Substitutions in a minibinder against a PadR-like transcriptional regulator

The target was a PadR-like family transcriptional regulator from Pseudomonadota.

Target sequence (possibly a single domain): MKQIADYTDRSYWQGTIKMSLSKFFVLCVLHRKPMHGYEVVQAVEKTTNGCCSPSEGTVYPVLNEFEAGGYLTSHPEVVQGRQRKVYELTNKGRDAFRVATEAWMDVTQHILASRDATQTRTASSTTPVPQPQGKACCE

Starting binder sequence: SFTAMMIRRMIRVAKKLPSVSKGELMLLKMHLGMFDFMVAAEPDNKEAQRGLEEFRREVERLEAAQ

All structures and outcomes here were computed, so experiments might show something different.

1. The first variant made R9→H, G23→Q, L27→H and K29→L in the binder. R9, in helix 1, had lain against target M105, salt-bridged D106 and hydrogen-bonded Q109. In helix 2, L27 had touched target T108, K29's backbone had hydrogen-bonded target N49, and G23 had no steady partner. The predicted effect on binding was strongly negative. No reliable pose emerged. Losing arginine's reach or leucine's nonpolar surface could each have contributed.

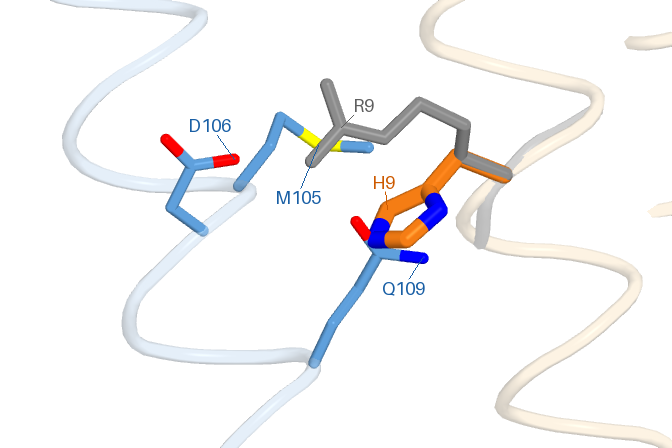
R9→H on the earlier pose, with the old side chain gray, the new one orange and target M105, D106 and Q109 blue. Each close-up shows one of several predicted models, with close polar atoms joined by dashes; the description keeps to bonds found in a majority of the models.

2. Next came M6→Q, G23→D, M26→Q and M30→Y. M6 had rested on target T101, E102 and M105, M26 on target C51, and M30 on target L21, F25 and C51; G23 was free. Recognition of the target was predicted to deteriorate. The binder could not be placed with confidence, perhaps because several nonpolar contacts became more polar at once.

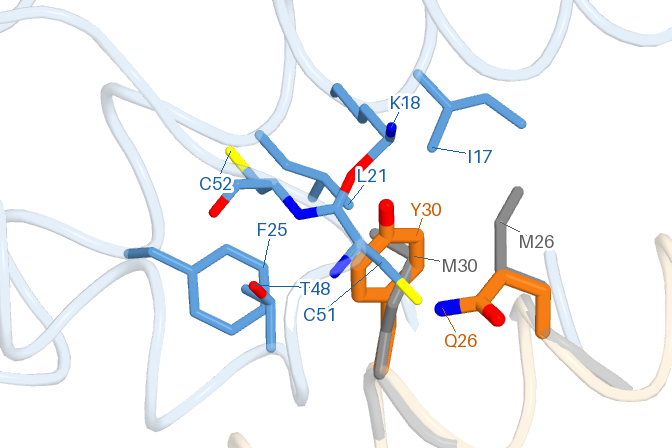
M30→Y and M26→Q, overlaid on the earlier pose near target L21, F25 and C51.

3. K16→L, L17→V and G23→D altered the region around the loop between helices 1 and 2. Only L17 had met the target, grazing its L112. The variant was predicted to bind more loosely than the starting design. Its placement was uncertain, and the sparse original contacts did not explain the loss.

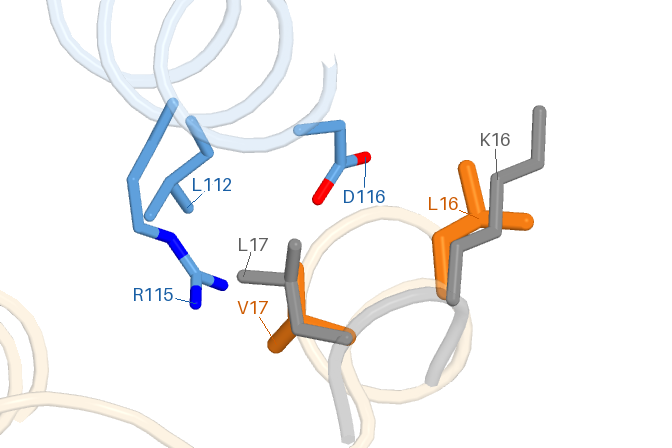
L17→V and K16→L with target L112, R115 and D116.

4. F2→Y, V20→D and M34→V were combined. F2 had covered target R98, T101 and E102, M34 had met target F24 and T101, and loop residue V20 had no lasting contact. The computed effect was sharply negative, with no dependable pose. Short, branched valine may have failed to reach where methionine did, though the other substitutions could share the blame.

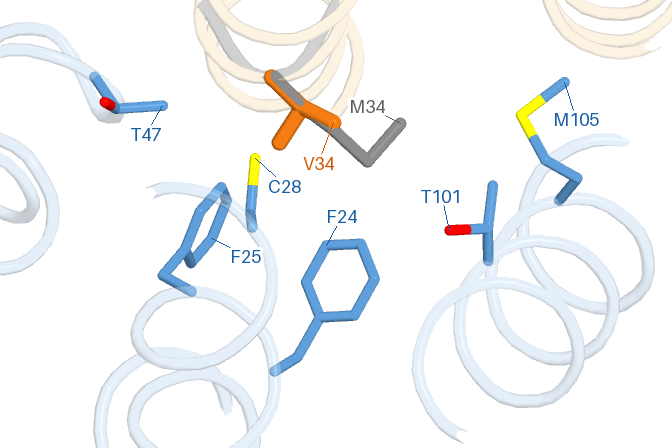
M34→V, superimposed on the earlier pose beside target F24, C28 and T101.

5. This variant carried M6→V, E24→Q and D36→E. M6 had touched target T101, E102 and M105, E24 had touched target L112 and salt-bridged R115, and D36 had no steady partner. Recognition was predicted to improve, making this the best design so far. V6 kept only target M105, while Q24 stayed against target L112 and hydrogen-bonded its backbone. That bond may have outweighed the lost salt bridge, but no substitution was tested alone.

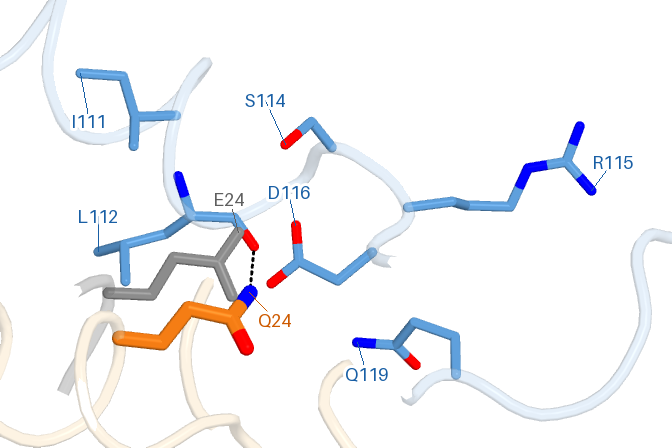
E24→Q with target I111, L112 and R115.

6. M30→L changed a helix 2 residue that now lay against target F25, T48, C51 and W104. Predicted binding was about indistinguishable from the best design so far, and methionine stayed. Leucine retained all those partners except T48, suggesting that either aliphatic side chain could serve this largely nonpolar patch.

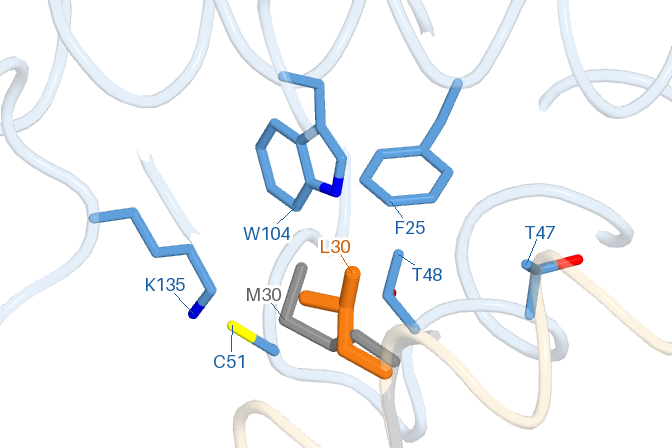
M30→L among target F25, T48, C51 and W104.

7. F2→D, R9→L and H31→F followed. F2 had covered target R98, T101 and E102, and R9 had engaged target M105, D106 and Q109. Binder H31 had nestled against target W104 and T108, hydrogen-bonding both. The modelled effect on binding was strongly negative, leaving no credible pose. Neither leucine nor phenylalanine could supply the old polar bonds, and aspartate may have been repelled by target E102.

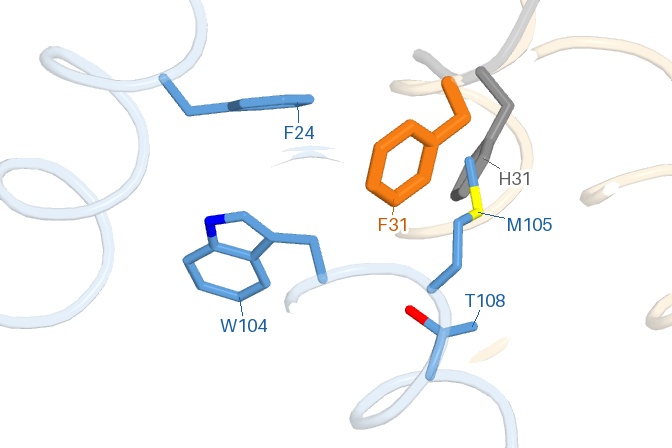
Binder H31→F with target W104, M105 and T108.

8. V13→N, M26→A and A41→Y were made together. V13 had touched target Q109 and L112, A41 had touched target H31 and R32, and M26 now lacked a steady contact. Recognition was predicted to deteriorate greatly, and the pose was unresolved. Tyrosine may have crowded a site suited to alanine, while asparagine put polarity beside a target leucine.

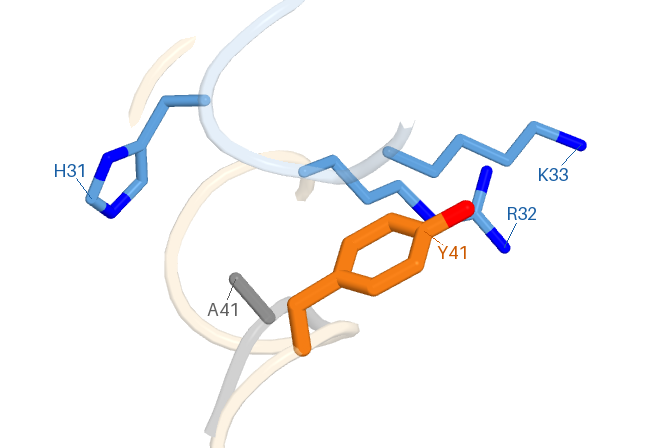
A41→Y, laid onto the earlier pose by target H31, R32 and K33.

9. M38→I replaced a helix 2 methionine resting on target F97. The model flagged it as probably looser than the best design so far. Isoleucine kept target F97 and added C28, but binder M30 lost target T48 and C51, and binder A40 lost target R32. Branching close to the backbone may have disturbed how the helix sat.

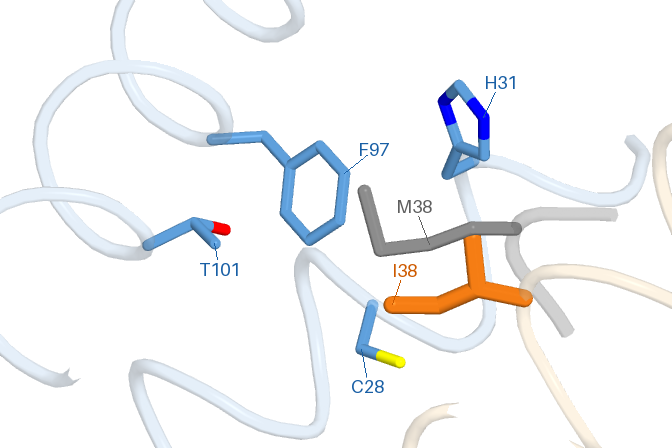
M38→I with target C28, F97 and T101.

10. L27→R, M30→H and A40→D all fell in helix 2. L27 had lain against target W104, T108, I111 and L112, M30 against target F25, T48, C51 and W104, and A40 against target R32. The predicted effect was severely negative. No trustworthy pose remained, plausibly because burying charged or polar groups on nonpolar patches strips them of water without offering new partners.

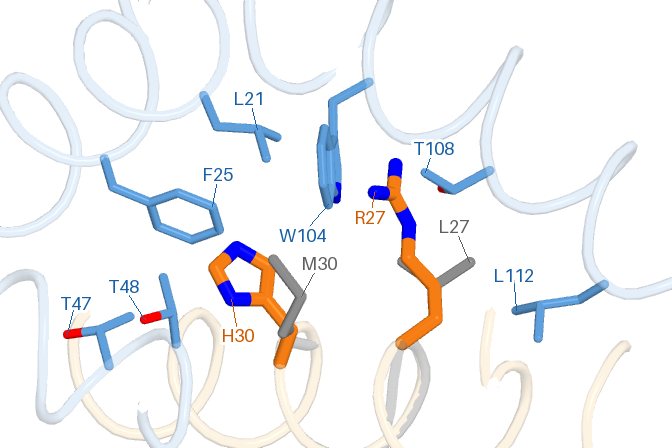
M30→H and L27→R, overlaid on the earlier pose near target F25, W104 and L112.

11. A41→L enlarged the alanine beside target H31 and R32. With this substitution alone, recognition was expected to deteriorate sharply. The binder found no reliable placement. Like the earlier variant containing tyrosine here, this suggested that the position had room for only a small side chain.

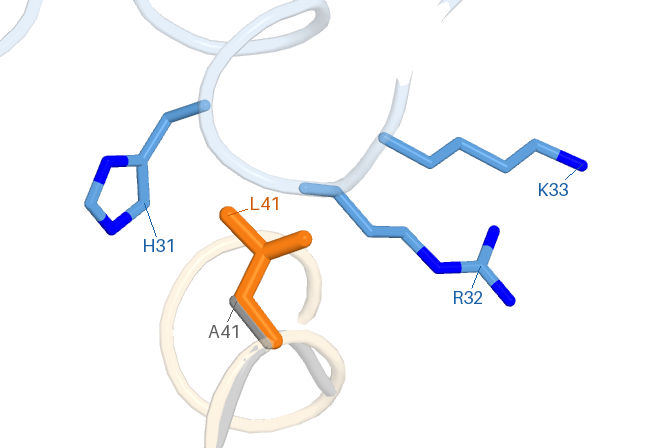
A41→L, placed on the earlier pose with target H31, R32 and K33.

12. F37→N replaced a helix 2 ring that had contacted target V29, R32, A43 and T47. Binding was predicted to be far tighter, and this became the best design so far. Asparagine fitted against target C28 and R32 and hydrogen-bonded T47. A compact, neutral amide apparently suited this partly polar site better than a bulky ring.

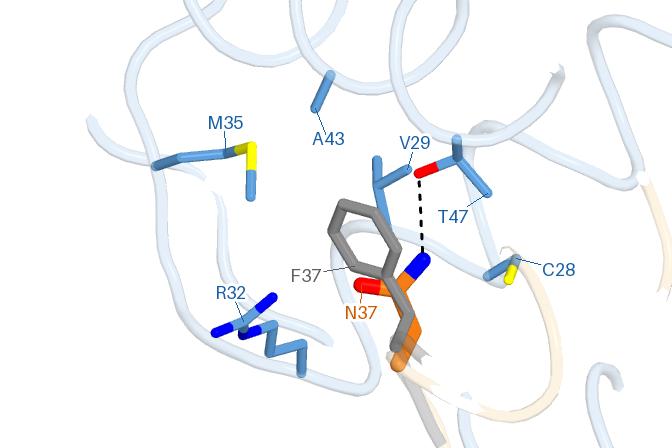
F37→N with target C28, V29, R32 and T47.

13. L28→P changed a helix 2 leucine touching target L112. The computed effect on binding was strongly negative, and no convincing pose was found. Proline lacks the backbone amide hydrogen that a helix uses, so it probably distorted the segment carrying much of the interface.

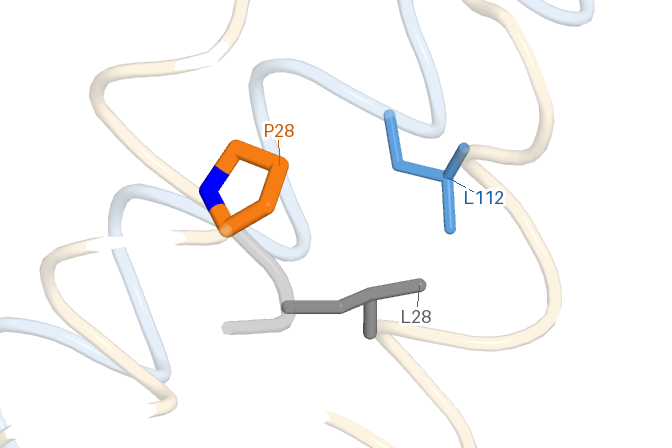
L28→P beside target L112.

14. K29→M altered a lysine that now only brushed target T47 and N49. Recognition was predicted to continue essentially unaltered, and lysine was kept. Methionine leaned on target N49 and hydrogen-bonded it through the binder's backbone, but these seemingly peripheral contacts brought no clear gain.

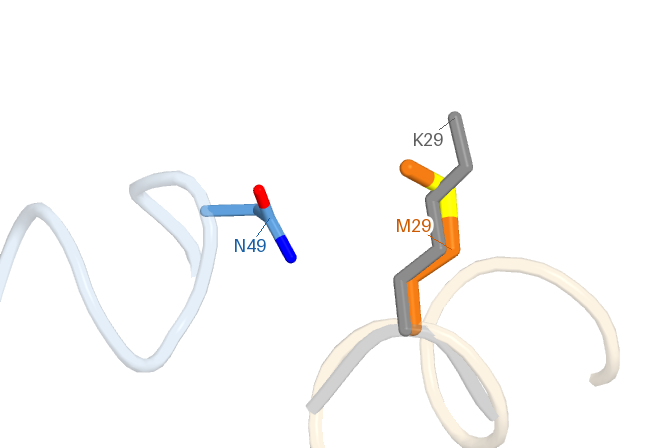
K29→M beside target N49.

15. V6→A, Q24→S, L27→V and N37→D came together. V6 had touched target M105, Q24 target L112, L27 target W104, T108 and L112, and N37 target C28, R32 and T47. Predicted binding was far looser than for the best design so far. The pose shifted: A6 still met target M105, but S24 and V27 hardly reached the target. D37 salt-bridged target R32 and lost the bond to T47. The new charge pair apparently could not offset the lost packing and hydrogen bonds.

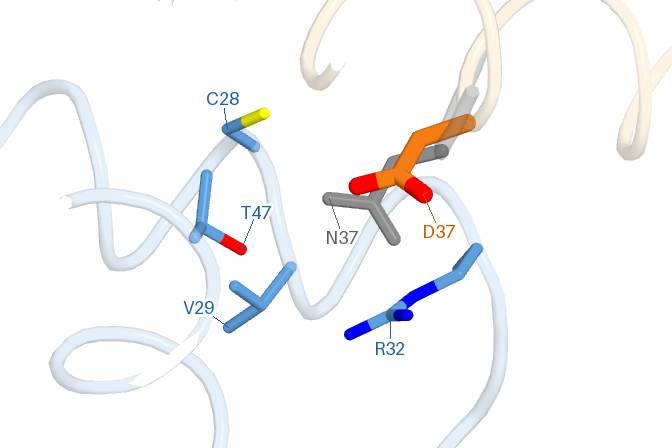
N37→D with target C28, R32 and T47.

16. L27→Y, H31→T and N37→Y were tried next. L27 had contacted target W104, T108 and L112, binder H31 had hydrogen-bonded target W104 and T108, and N37 had hydrogen-bonded target T47. The modelled effect was strongly negative. Y27 met target W104, T108 and I111, T31 kept the bond to target W104, and Y37 covered target C28, V29, R32 and T47 without hydrogen bonding. Restoring a ring at position 37 plausibly undid asparagine's advantage, although the other substitutions could have contributed.

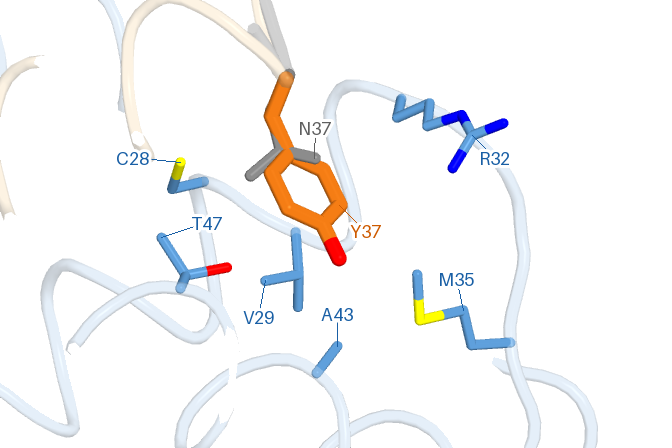
N37→Y with target C28, V29, R32 and T47.

17. M10→L, L17→I and L27→F exchanged nonpolar residues. M10 had touched target M105 and L112, L17 had grazed target L112, and L27 had met target W104, T108 and L112. Recognition was predicted to deteriorate. L10 kept its partners and I17 skimmed target D116, but F27 lost target W104, and binder Q24 and L28 no longer packed against target L112. The ring may have fitted poorly and displaced its neighbours.

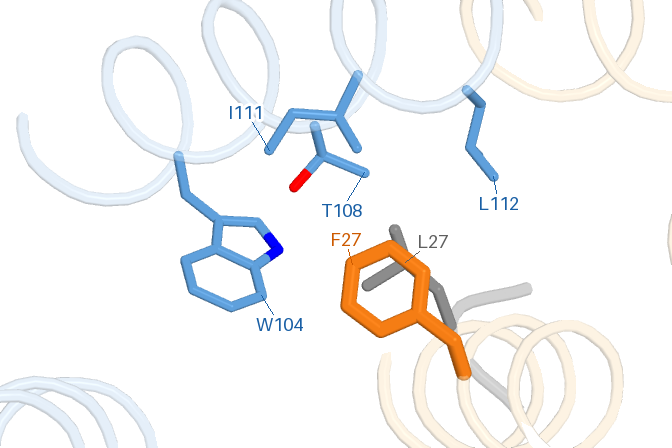
L27→F with target W104, T108 and L112.

18. V6→M, P18→K, M26→Q and H31→T were combined. V6 had touched target M105, M26 had touched target C51, and binder H31 had hydrogen-bonded target W104 and T108; loop residue P18 had no steady partner. The variant was predicted to bind more tightly than the best design so far and replaced it. M6 reached target T101 and M105, Q26 hydrogen-bonded the backbone of target T48, T31 bonded target W104, and binder K18 stayed free. Q24 also gained a bond to the backbone of target I111. These backbone bonds may have helped, but M26→Q and H31→T had each appeared in losing combinations, so neither could be credited alone.

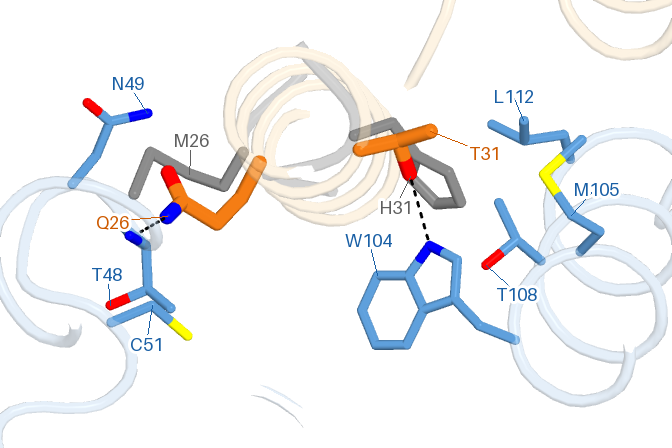
Binder H31→T and M26→Q with target T48, C51, W104 and T108.

That last variant was the best overall, predicted to bind far better than the start. It carried P18→K, E24→Q, M26→Q, H31→T, D36→E and F37→N, with position 6 back at methionine.

Final binder sequence: SFTAMMIRRMIRVAKKLKSVSKGQLQLLKMTLGMFENMVAAEPDNKEAQRGLEEFRREVERLEAAQ

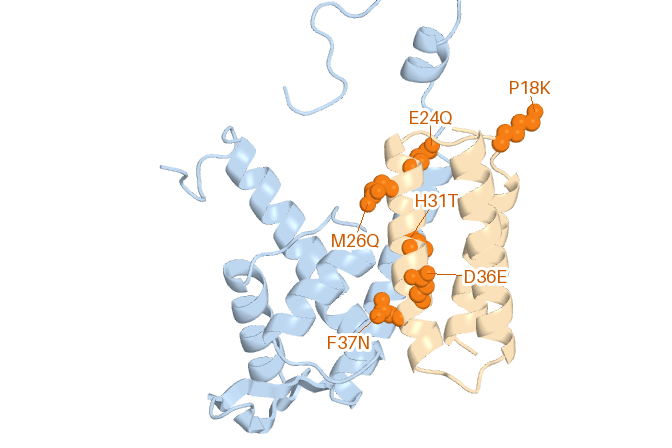
The final complex, with the target pale blue, the binder pale orange and side chains that differ from the start as orange spheres.

The predictions favored a largely nonpolar face spread over two binder helices. On helix 1, F2, M6, M10 and V13 followed the target helix from R98 to L112, while binder R9 paired with target D106 and Q109. On helix 2, L27, L28, M30, M34, F35 and M38 covered a surface including target F24, F25, F97, W104, M105 and L112. Leucine fared best at position 27, though it was never changed alone; methionine or leucine served at 30, and methionine beat isoleucine at 38.

Around that face, the predictions favored neutral hydrogen-bonding side chains. The clearest case was asparagine at 37, facing target T47. Glutamines at 24 and 26, reaching the target backbone, and threonine at 31, facing target W104, had support only in combination. The predictions argued against bulk at 41, an aromatic ring at 37 and proline within helix 2 and, less certainly, against removing R9 or placing polar or charged groups at 27 and 30.